# A nanobody interface on a branched-chain amino acid permease

A surface that mixes hydrophobic side chains with charges of both signs poses a chemical problem: a binder must cover the former without depriving the latter of polar partners. The site considered here, formed mainly by helices and loops, belongs to a branched-chain amino acid transport system permease protein from Hyphomicrobiales. All structures and binding effects are computed predictions, not measurements.

Target sequence: MLPLEYDRSEDRDIIVRDRFDGFRREYLRTLVNPEVIEEHRQSALGQHSEKLERLLIYFRQRPLEQRYAVRAIEPFRRYQVVRLSGRRGVPPRLVDGAIYTSANDARHGLFLRCIRDLLET

Starting nanobody: EVQLVESGGGLVQAGGSLRLSCAASGFTSSFDLSGWYRQAPGKQRVVVASIFDDGNTLYANSVKGRFTISRDNAKNTVYLQMNSLKPEDTAVYYCARTQTVNRLYILSWGQGTQVTVSS

Backbone model:
């Protein structure tokens, strides 16, 4: 049973996904520059350059336990960035306790966390 | 409130070097992201270099290889070393830094320092 029947198709898929994700991360790191960061700071929502959109799509596709979310403490006035646990019934955790006074700033703070994660290997 | 003061600008011949400094005064905690921006006459302010609190640096293509951003946390200062200067580098240079103070996320700007590169 183990390991010969252990999911050889899934093992190959996992290895292929891991190698593909590694190449994807390397490529995405080349898109990170000050202009993309400033573009997002000025307008976190809306139409973005191709470089910024590729980064945002990748961050949205990460496993749930690696994702961040914006949480409104007081709608329209106070927001925070939280880290999702990826487990049902386990609440998200505060990232650093920073409070943002607009949703745009909070989304930008979230984006910067994703950028830091991408730049770390 | 944190005040950022740029210094080190001036007039320099093409091919020369300058080092800009951005010192933080007043109450400060750690800065999360620092950057240098520039604005040429009649143009938009654009970012040229950024540095994260973990030391990662990013550069615009127009300055990569010529400019180096760095920081000294003990002095609460961010630097921009500008080498191989060109006339098109002529601009007012601004420092911008982000931080969290009493849990509030704050973006601060300096007043700007003029850099003029003569041909």
């Amino acid at each position: 049973m183990l390991p010969l029947e252990y999911d050889r198709s899934e093992d190959r898929d996992i290895i292929v996904r891991d190698r593909f994700d590694g190449f994807r991360r390397e490529y995405l790191r080349t898109l990170v520059n000050p202009e993309v960061i400033e573009e997002h700071r000025q307008s976190a929502l809306g139409q973005h350059s191709e470089k910024l959109e590729r980064l945002l799509i990748y961050f949205r596709q990460r496993p749930l336990e690696q994702r961040y979310a914006v949480r409104a403490i007081e709608p329209f006035r106070r927001y925070q960035v939280v880290r999702l646990s990826g487990r049902r019934g386990v609440p998200p955790r505060l990232v650093d306790g920073a409070i943002y006074t607009s949703a745009n700033d909070a989304r930008h703070g979230l984006f910067l966390r994703c950028i830091r994660d991408l730049l770390e290997t | 409130e944190v005040q950022l003061v740029e210094s080190g600008g001036g007039l320099v011949q093409a091919g020369g070097s300058l080092r800009l400094s951005c010192a933080a005064s007043g109450f400060t905690s750690s800065f999360d992201l620092s950057g240098w921006y520039r604005q040429a006459p009649g143009k938009q302010r654009v970012v040229v270099a950024s540095i994260f609190d973990d030391g990662n640096t990013l550069y615009a293509n127009s300055v990569k290889g010529r400019f180096t951003i760095s920081r000294d946390n003990a002095k609460n200062t961010v630097y921009l070393q500008m080498n191989s200067l060109k006339p098109e580098d002529t601009a007012v240079y601004y420092c911008a830094r982000t931080q969290t103070v009493n849990r509030l996320y704050i973006l601060s700007w300096g007043q700007g320092t003029q850099v003029t590169v003569s041909s």

Numbering is sequential along each chain and follows no antibody scheme. Replacements are always in the binder, and each variant is built on, and compared with, the best design so far.

## The helical face and neighbouring loops

The first variant combines L33I, F52R and Y59L. Binder L33 rests on target L112, F52 covers target I37, L112, I115 and R116, and Y59 grazes target N33 and P34. The predicted outcome is a large loss of binding. No reliable pose emerges, possibly because arginine puts positive charge on a hydrophobic patch beside target R116.

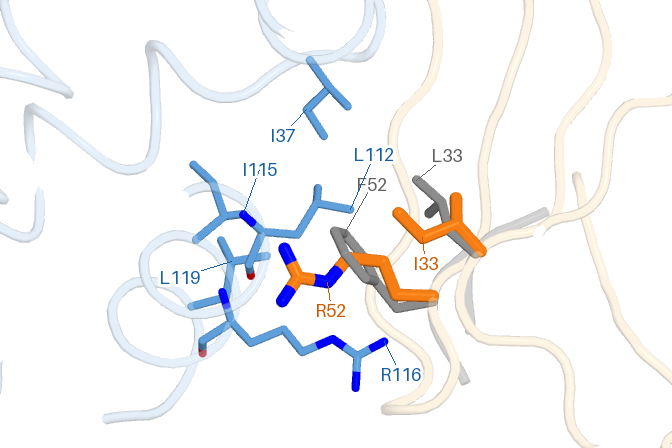
F52R and L33I on the earlier pose, with old side chains gray, new ones orange and target I37, L112, I115 and R116 blue. Throughout, dashed lines are the polar contacts of just the one model drawn; the text follows the consensus of the predictions, so the two can differ.

F52Y adds a hydroxyl to the same ring, while L58I reshapes a leucine lying against target V32, N33 and P34. The pair is expected to leave a much weaker binder. Its placement is uncertain, suggesting that at least one position tolerates even conservative change poorly.

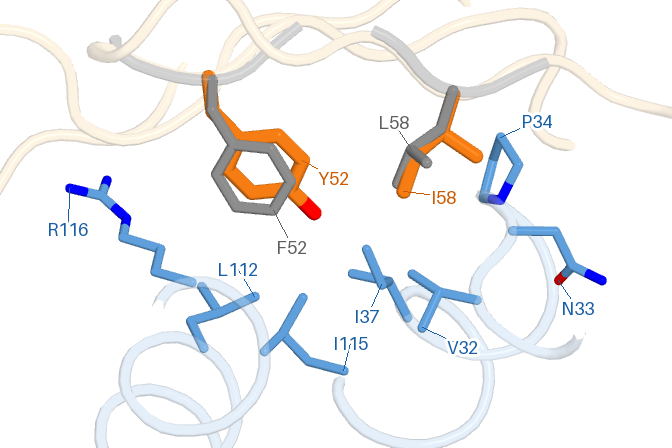
F52Y and L58I on the earlier pose, near target P34, I37 and I115.

F52G removes the ring, accompanied by R103S and L107E. Binder R103 pairs its backbone with target I99, and L107 leans on target R41. The set is predicted to weaken the interaction greatly. No dependable complex forms, and lost aromatic packing is one plausible cause.

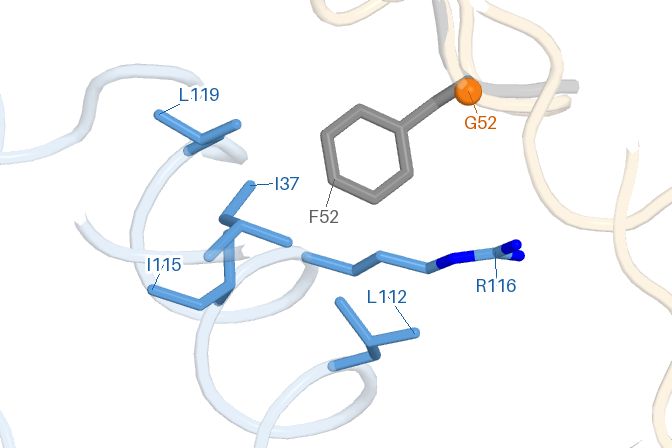
F52G on the earlier pose, near target I37, L112 and I115.

L33D and F52Y alter two residues that meet target L112. The computed call is a large loss. The pose is unresolved, but burying polar groups against leucine would probably be costly.

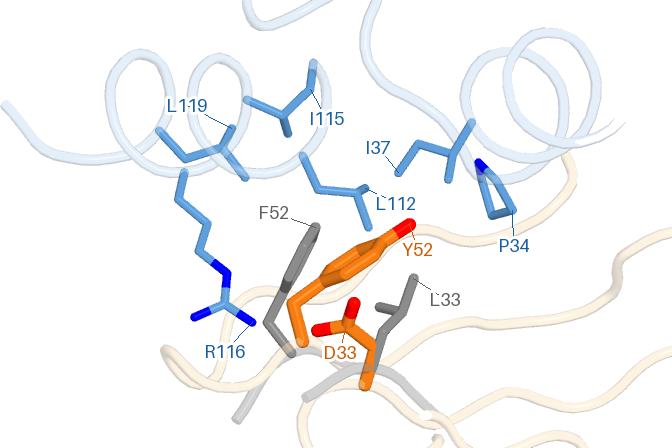
F52Y and L33D on the earlier pose, near target L112 and I115.

## CDR3 and the edges of the site

R103Y and L107E change only CDR3, at its contacts with target I99 and R41. The modelled outcome is a large loss of binding, with no trustworthy pose. Any attraction between glutamate and target R41 seems insufficient to offset what the pair disturbs.

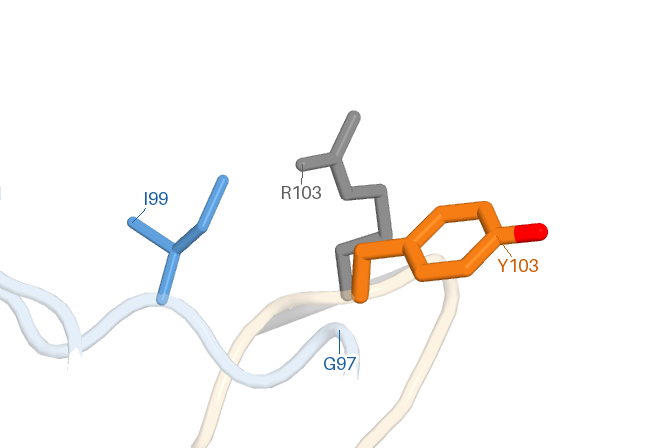
R103Y beside target G97 and I99.

D32L replaces a residue whose backbone hydrogen-bonds to target R116, and Y59F trims the ring near target N33 and P34. The pair is predicted to make a stronger binder, and both are carried forward. Binder L32 now lies against target L112, R113 and R116, binder D54 gains contact with target R116, and F59 remains peripheral. Added hydrophobic packing is the likeliest explanation, although neither replacement is tested alone.

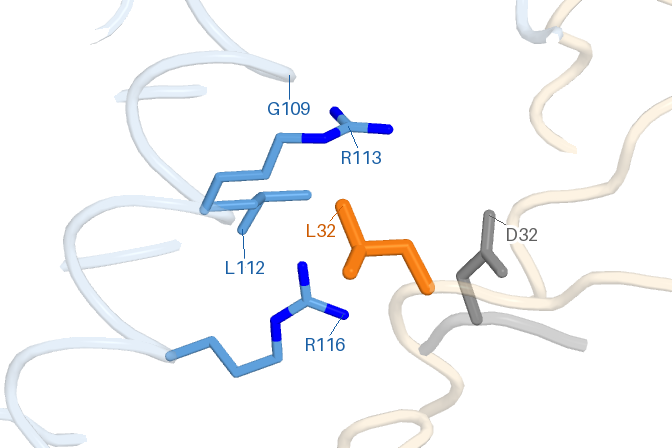
D32L beside target L112, R113 and R116.

S50R, N56R and R103N affect a light contact with target P34 and packing on target L119 and I99, respectively. Together they greatly weaken the predicted interaction. No convincing pose results; two long, charged side chains may crowd CDR2.

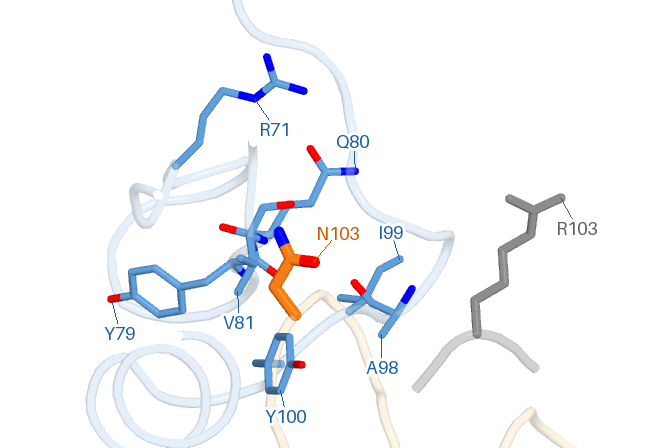
R103N on the earlier pose, near target A98, I99 and Y100.

S50G and L58F shrink one neighbour of target P34 and enlarge another. The predicted call is a large loss. The complex is poorly defined, perhaps because the ring overfills the space beside target V32 to P34, or because glycine loosens CDR2.

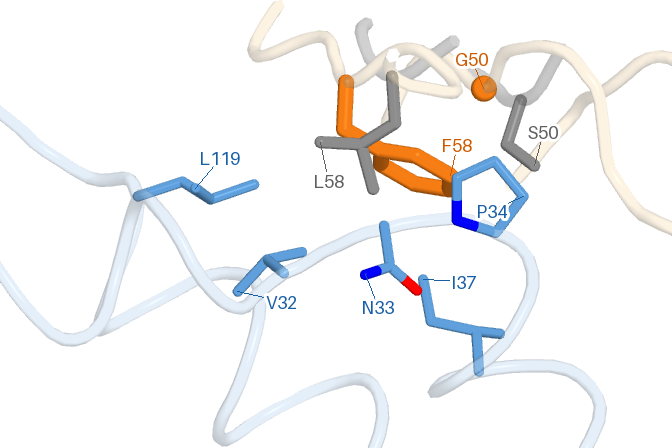
L58F and S50G beside target V32, N33 and P34.

L32D and L104D put carboxylates in place of leucines, the first touching target L112, R113 and R116, the second target I99. The computed outcome is a large loss of binding, without a reliable pose. Since the starting design docks with D32, L104D probably contributes.

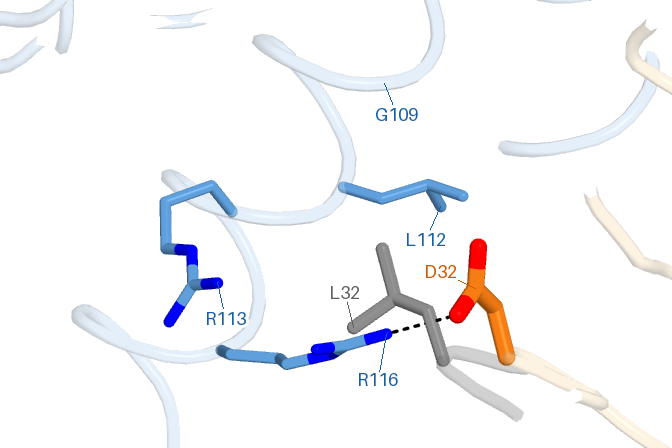
L32D beside target L112, R113 and R116.

S50T adds a methyl group where serine brushes target P34, and L104I rearranges the side chain on target I99. The result is expected to bind about equally well and is not retained. Binder T50 meets target P34 more fully and I104 keeps its partner, but binder F52 loses target L112 and R116, and N56 loses target L119. These changes may roughly cancel.

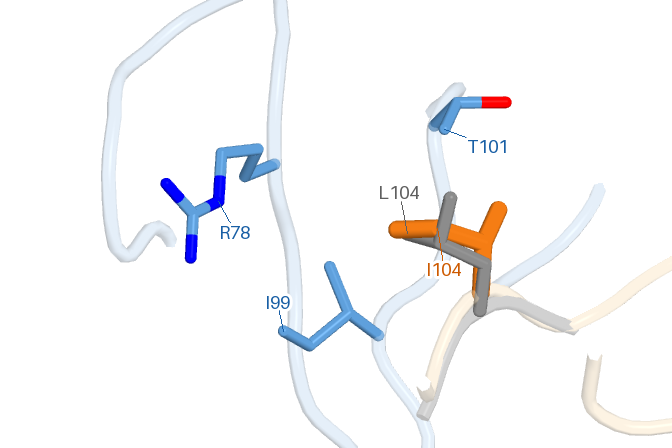
L104I beside target R78, I99 and T101.

## CDR1 and CDR2 around target L112 and P34

L32E introduces charge at the contact with target L112, R113 and R116, while L58V shortens the residue on target V32 to P34. The pair sharply weakens the modelled interaction. Valine keeps the same partners, whereas E32 finds no lasting contact and binder F52 leaves target L112. This points tentatively to lost packing on the helix.

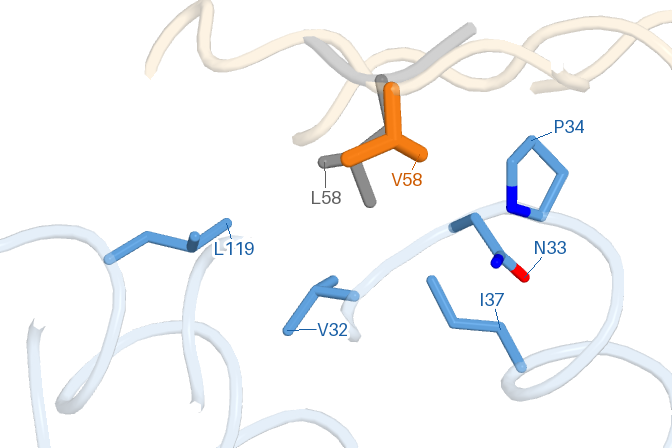
L58V beside target V32, N33 and P34.

L33Y and F52L exchange aliphatic and aromatic side chains over target L112, and S50E adds charge at the glancing contact with target P34. The computed call is a large loss. No clear pose identifies the cause, which could be mismatched shape or a buried carboxylate.

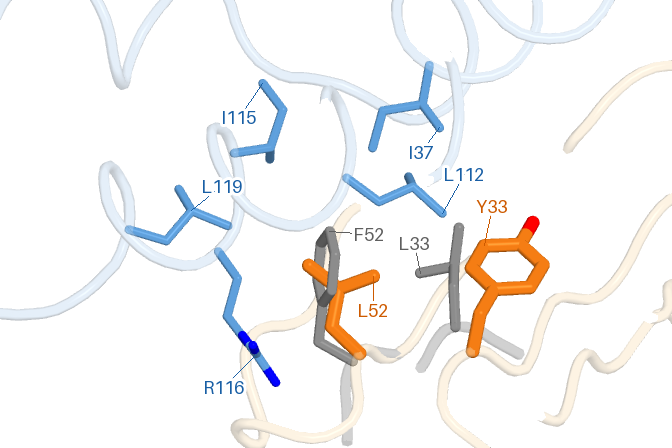
F52L and L33Y on the earlier pose, near target I37, L112 and I115.

## Target H108 to E120 and the adjoining surface

S34M and T98L replace residues without persistent target contacts, while D54N neutralises an aspartate resting on target R116, close to target E120. The predicted outcome is a gain in binding, and all three are carried forward. Binder N54 hydrogen-bonds to target E120, L98 skims target H108 and L112, and M34 still has no steady partner. Relief of charge repulsion is a reasonable inference, though the other replacements may contribute.

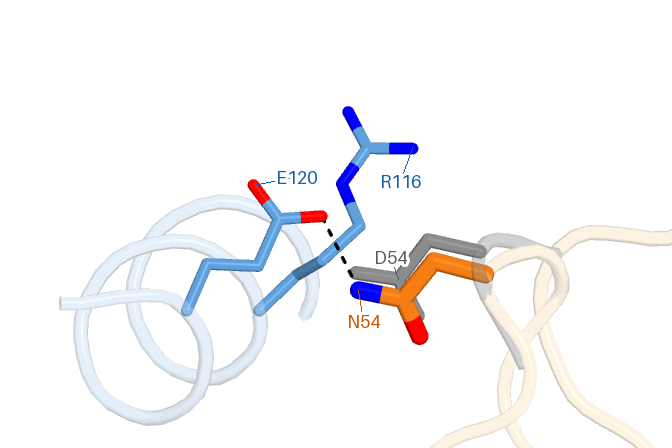
D54N beside target R116 and E120.

L33K and N56L change the residues against target L112 and L119, respectively. They are expected to leave a far weaker binder. The pose shifts: K33 meets target F23 and forms a salt bridge with target E26, while L56 has no stable contact. Binder F52 and L58 also lose target L119 and N33, respectively, so the new ion pair apparently cannot repay the disruption.

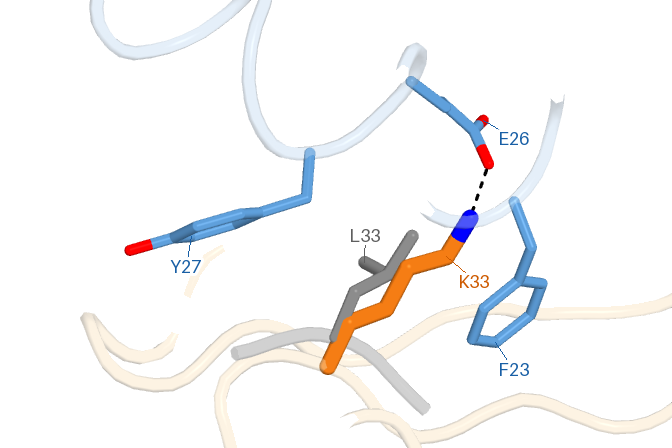
L33K near target F23, E26 and Y27, with the old binder laid onto the new pose.

N54S shortens the hydrogen-bonding partner of target E120, and L58F enlarges the leucine touching target V32 to P34 and L119. Together they greatly weaken the predicted interaction. The pose is again uncertain, casting suspicion on the recurring phenylalanine.

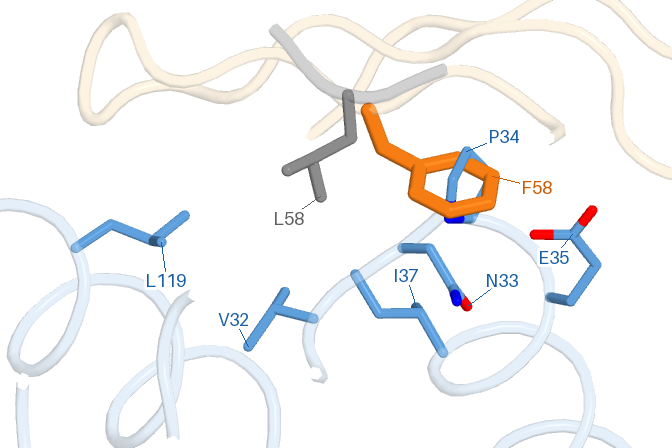
L58F on the earlier pose, near target V32, P34 and L119.

D53E lengthens the acid salt-bridged to target R116, and F59E replaces the ring skirting target N33 and P34. The modelled call is a loss, though a smaller one. The salt bridge survives and E59 still grazes target P34, so the contacts do not readily explain it.

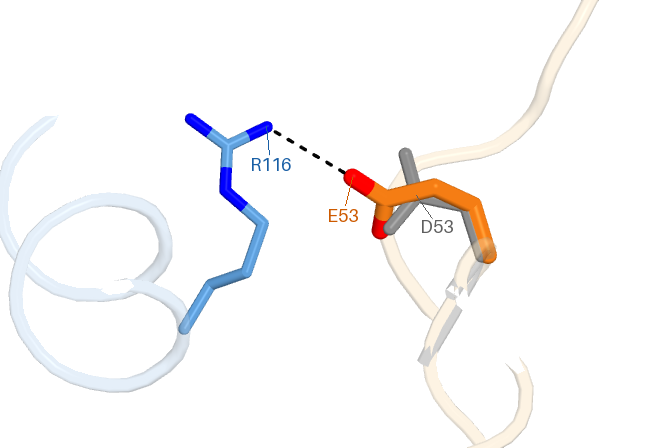
D53E beside target R116.

N54T changes the residue contacting target R116 and E120, and L98E replaces a leucine just reaching target H108 and L112. The predicted outcome is a gain in binding, and both are kept. Binder T54 sits against target R116 and E120, E98 hydrogen-bonds to target H108, and binder N56 takes over the hydrogen bond to target E120. Binder L32 and T100 also regain packing on target R116 and A98, respectively. Better polar pairing probably helps, but the credit cannot be divided.

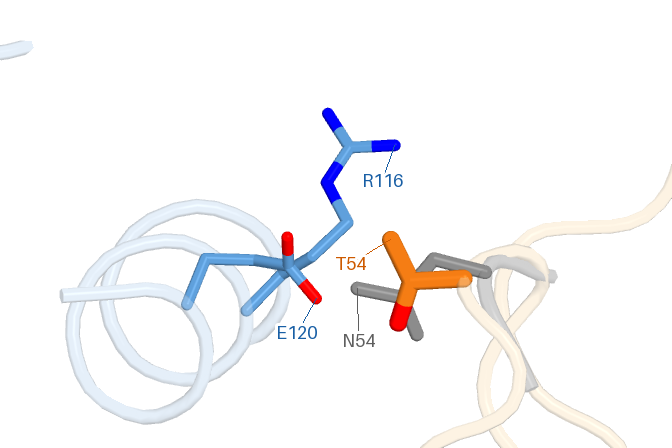
N54T beside target R116 and E120.

L33K and L58F replace the leucines on target L112 and on target V32 to P34. The pair is predicted to leave a much weaker binder. No credible pose emerges, consistent with both sites preferring leucine.

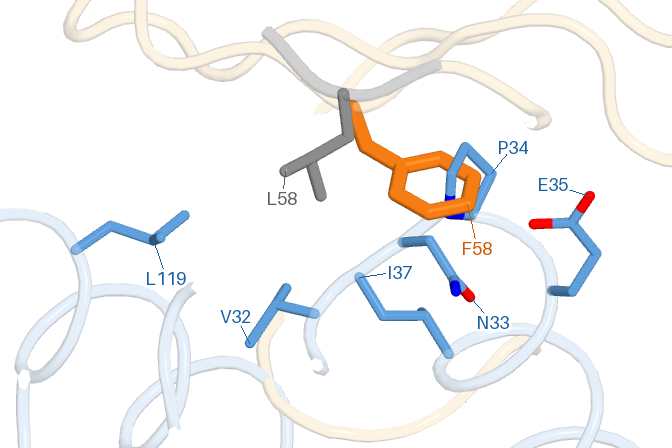
L58F on the earlier pose, near target V32, N33 and P34.

## The interface as a whole

The best design overall carries D32L, S34M, D54T, Y59F and T98E, and is predicted to bind far better than the start, with a confidently modelled interface.

Final sequence: EVQLVESGGGLVQAGGSLRLSCAASGFTSSFLLMGWYRQAPGKQRVVVASIFDTGNTLFANSVKGRFTISRDNAKNTVYLQMNSLKPEDTAVYYCAREQTVNRLYILSWGQGTQVTVSS

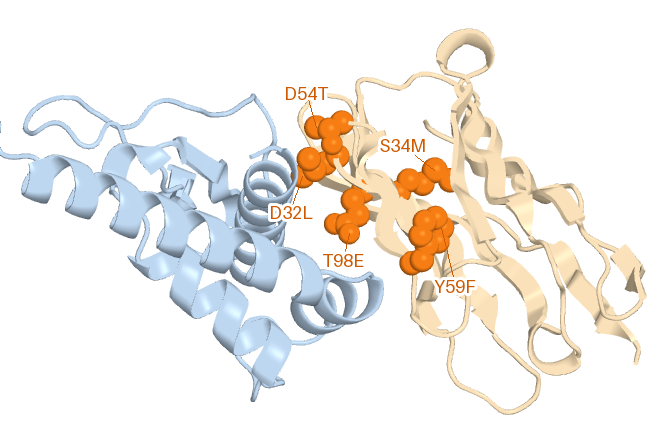
The final complex, with the target pale blue, the binder pale orange and side chains differing from the start as orange spheres.

The predictions favor a hydrophobic centre: binder L32 and L33 on target L112, F52 across target I37, L112, I115, R116 and L119, and L58 on target V32 to P34. Around it, they favor binder D53 paired with target R116, neutral polar residues at 54 and 56 beside target E120, and glutamate at 98 facing target H108. Binder R103 and Y105 make backbone hydrogen bonds with target I99, L107 covers target R41, and the unvaried framework residues Y37 and V47 meet target E38.

Because replacements always come in groups, individual preferences remain inferences. Within that limit, the predictions argue against charge at binder positions 32, 33 and 52, against reshaping L33, F52 or L58 even conservatively, and against an acid beside target E120.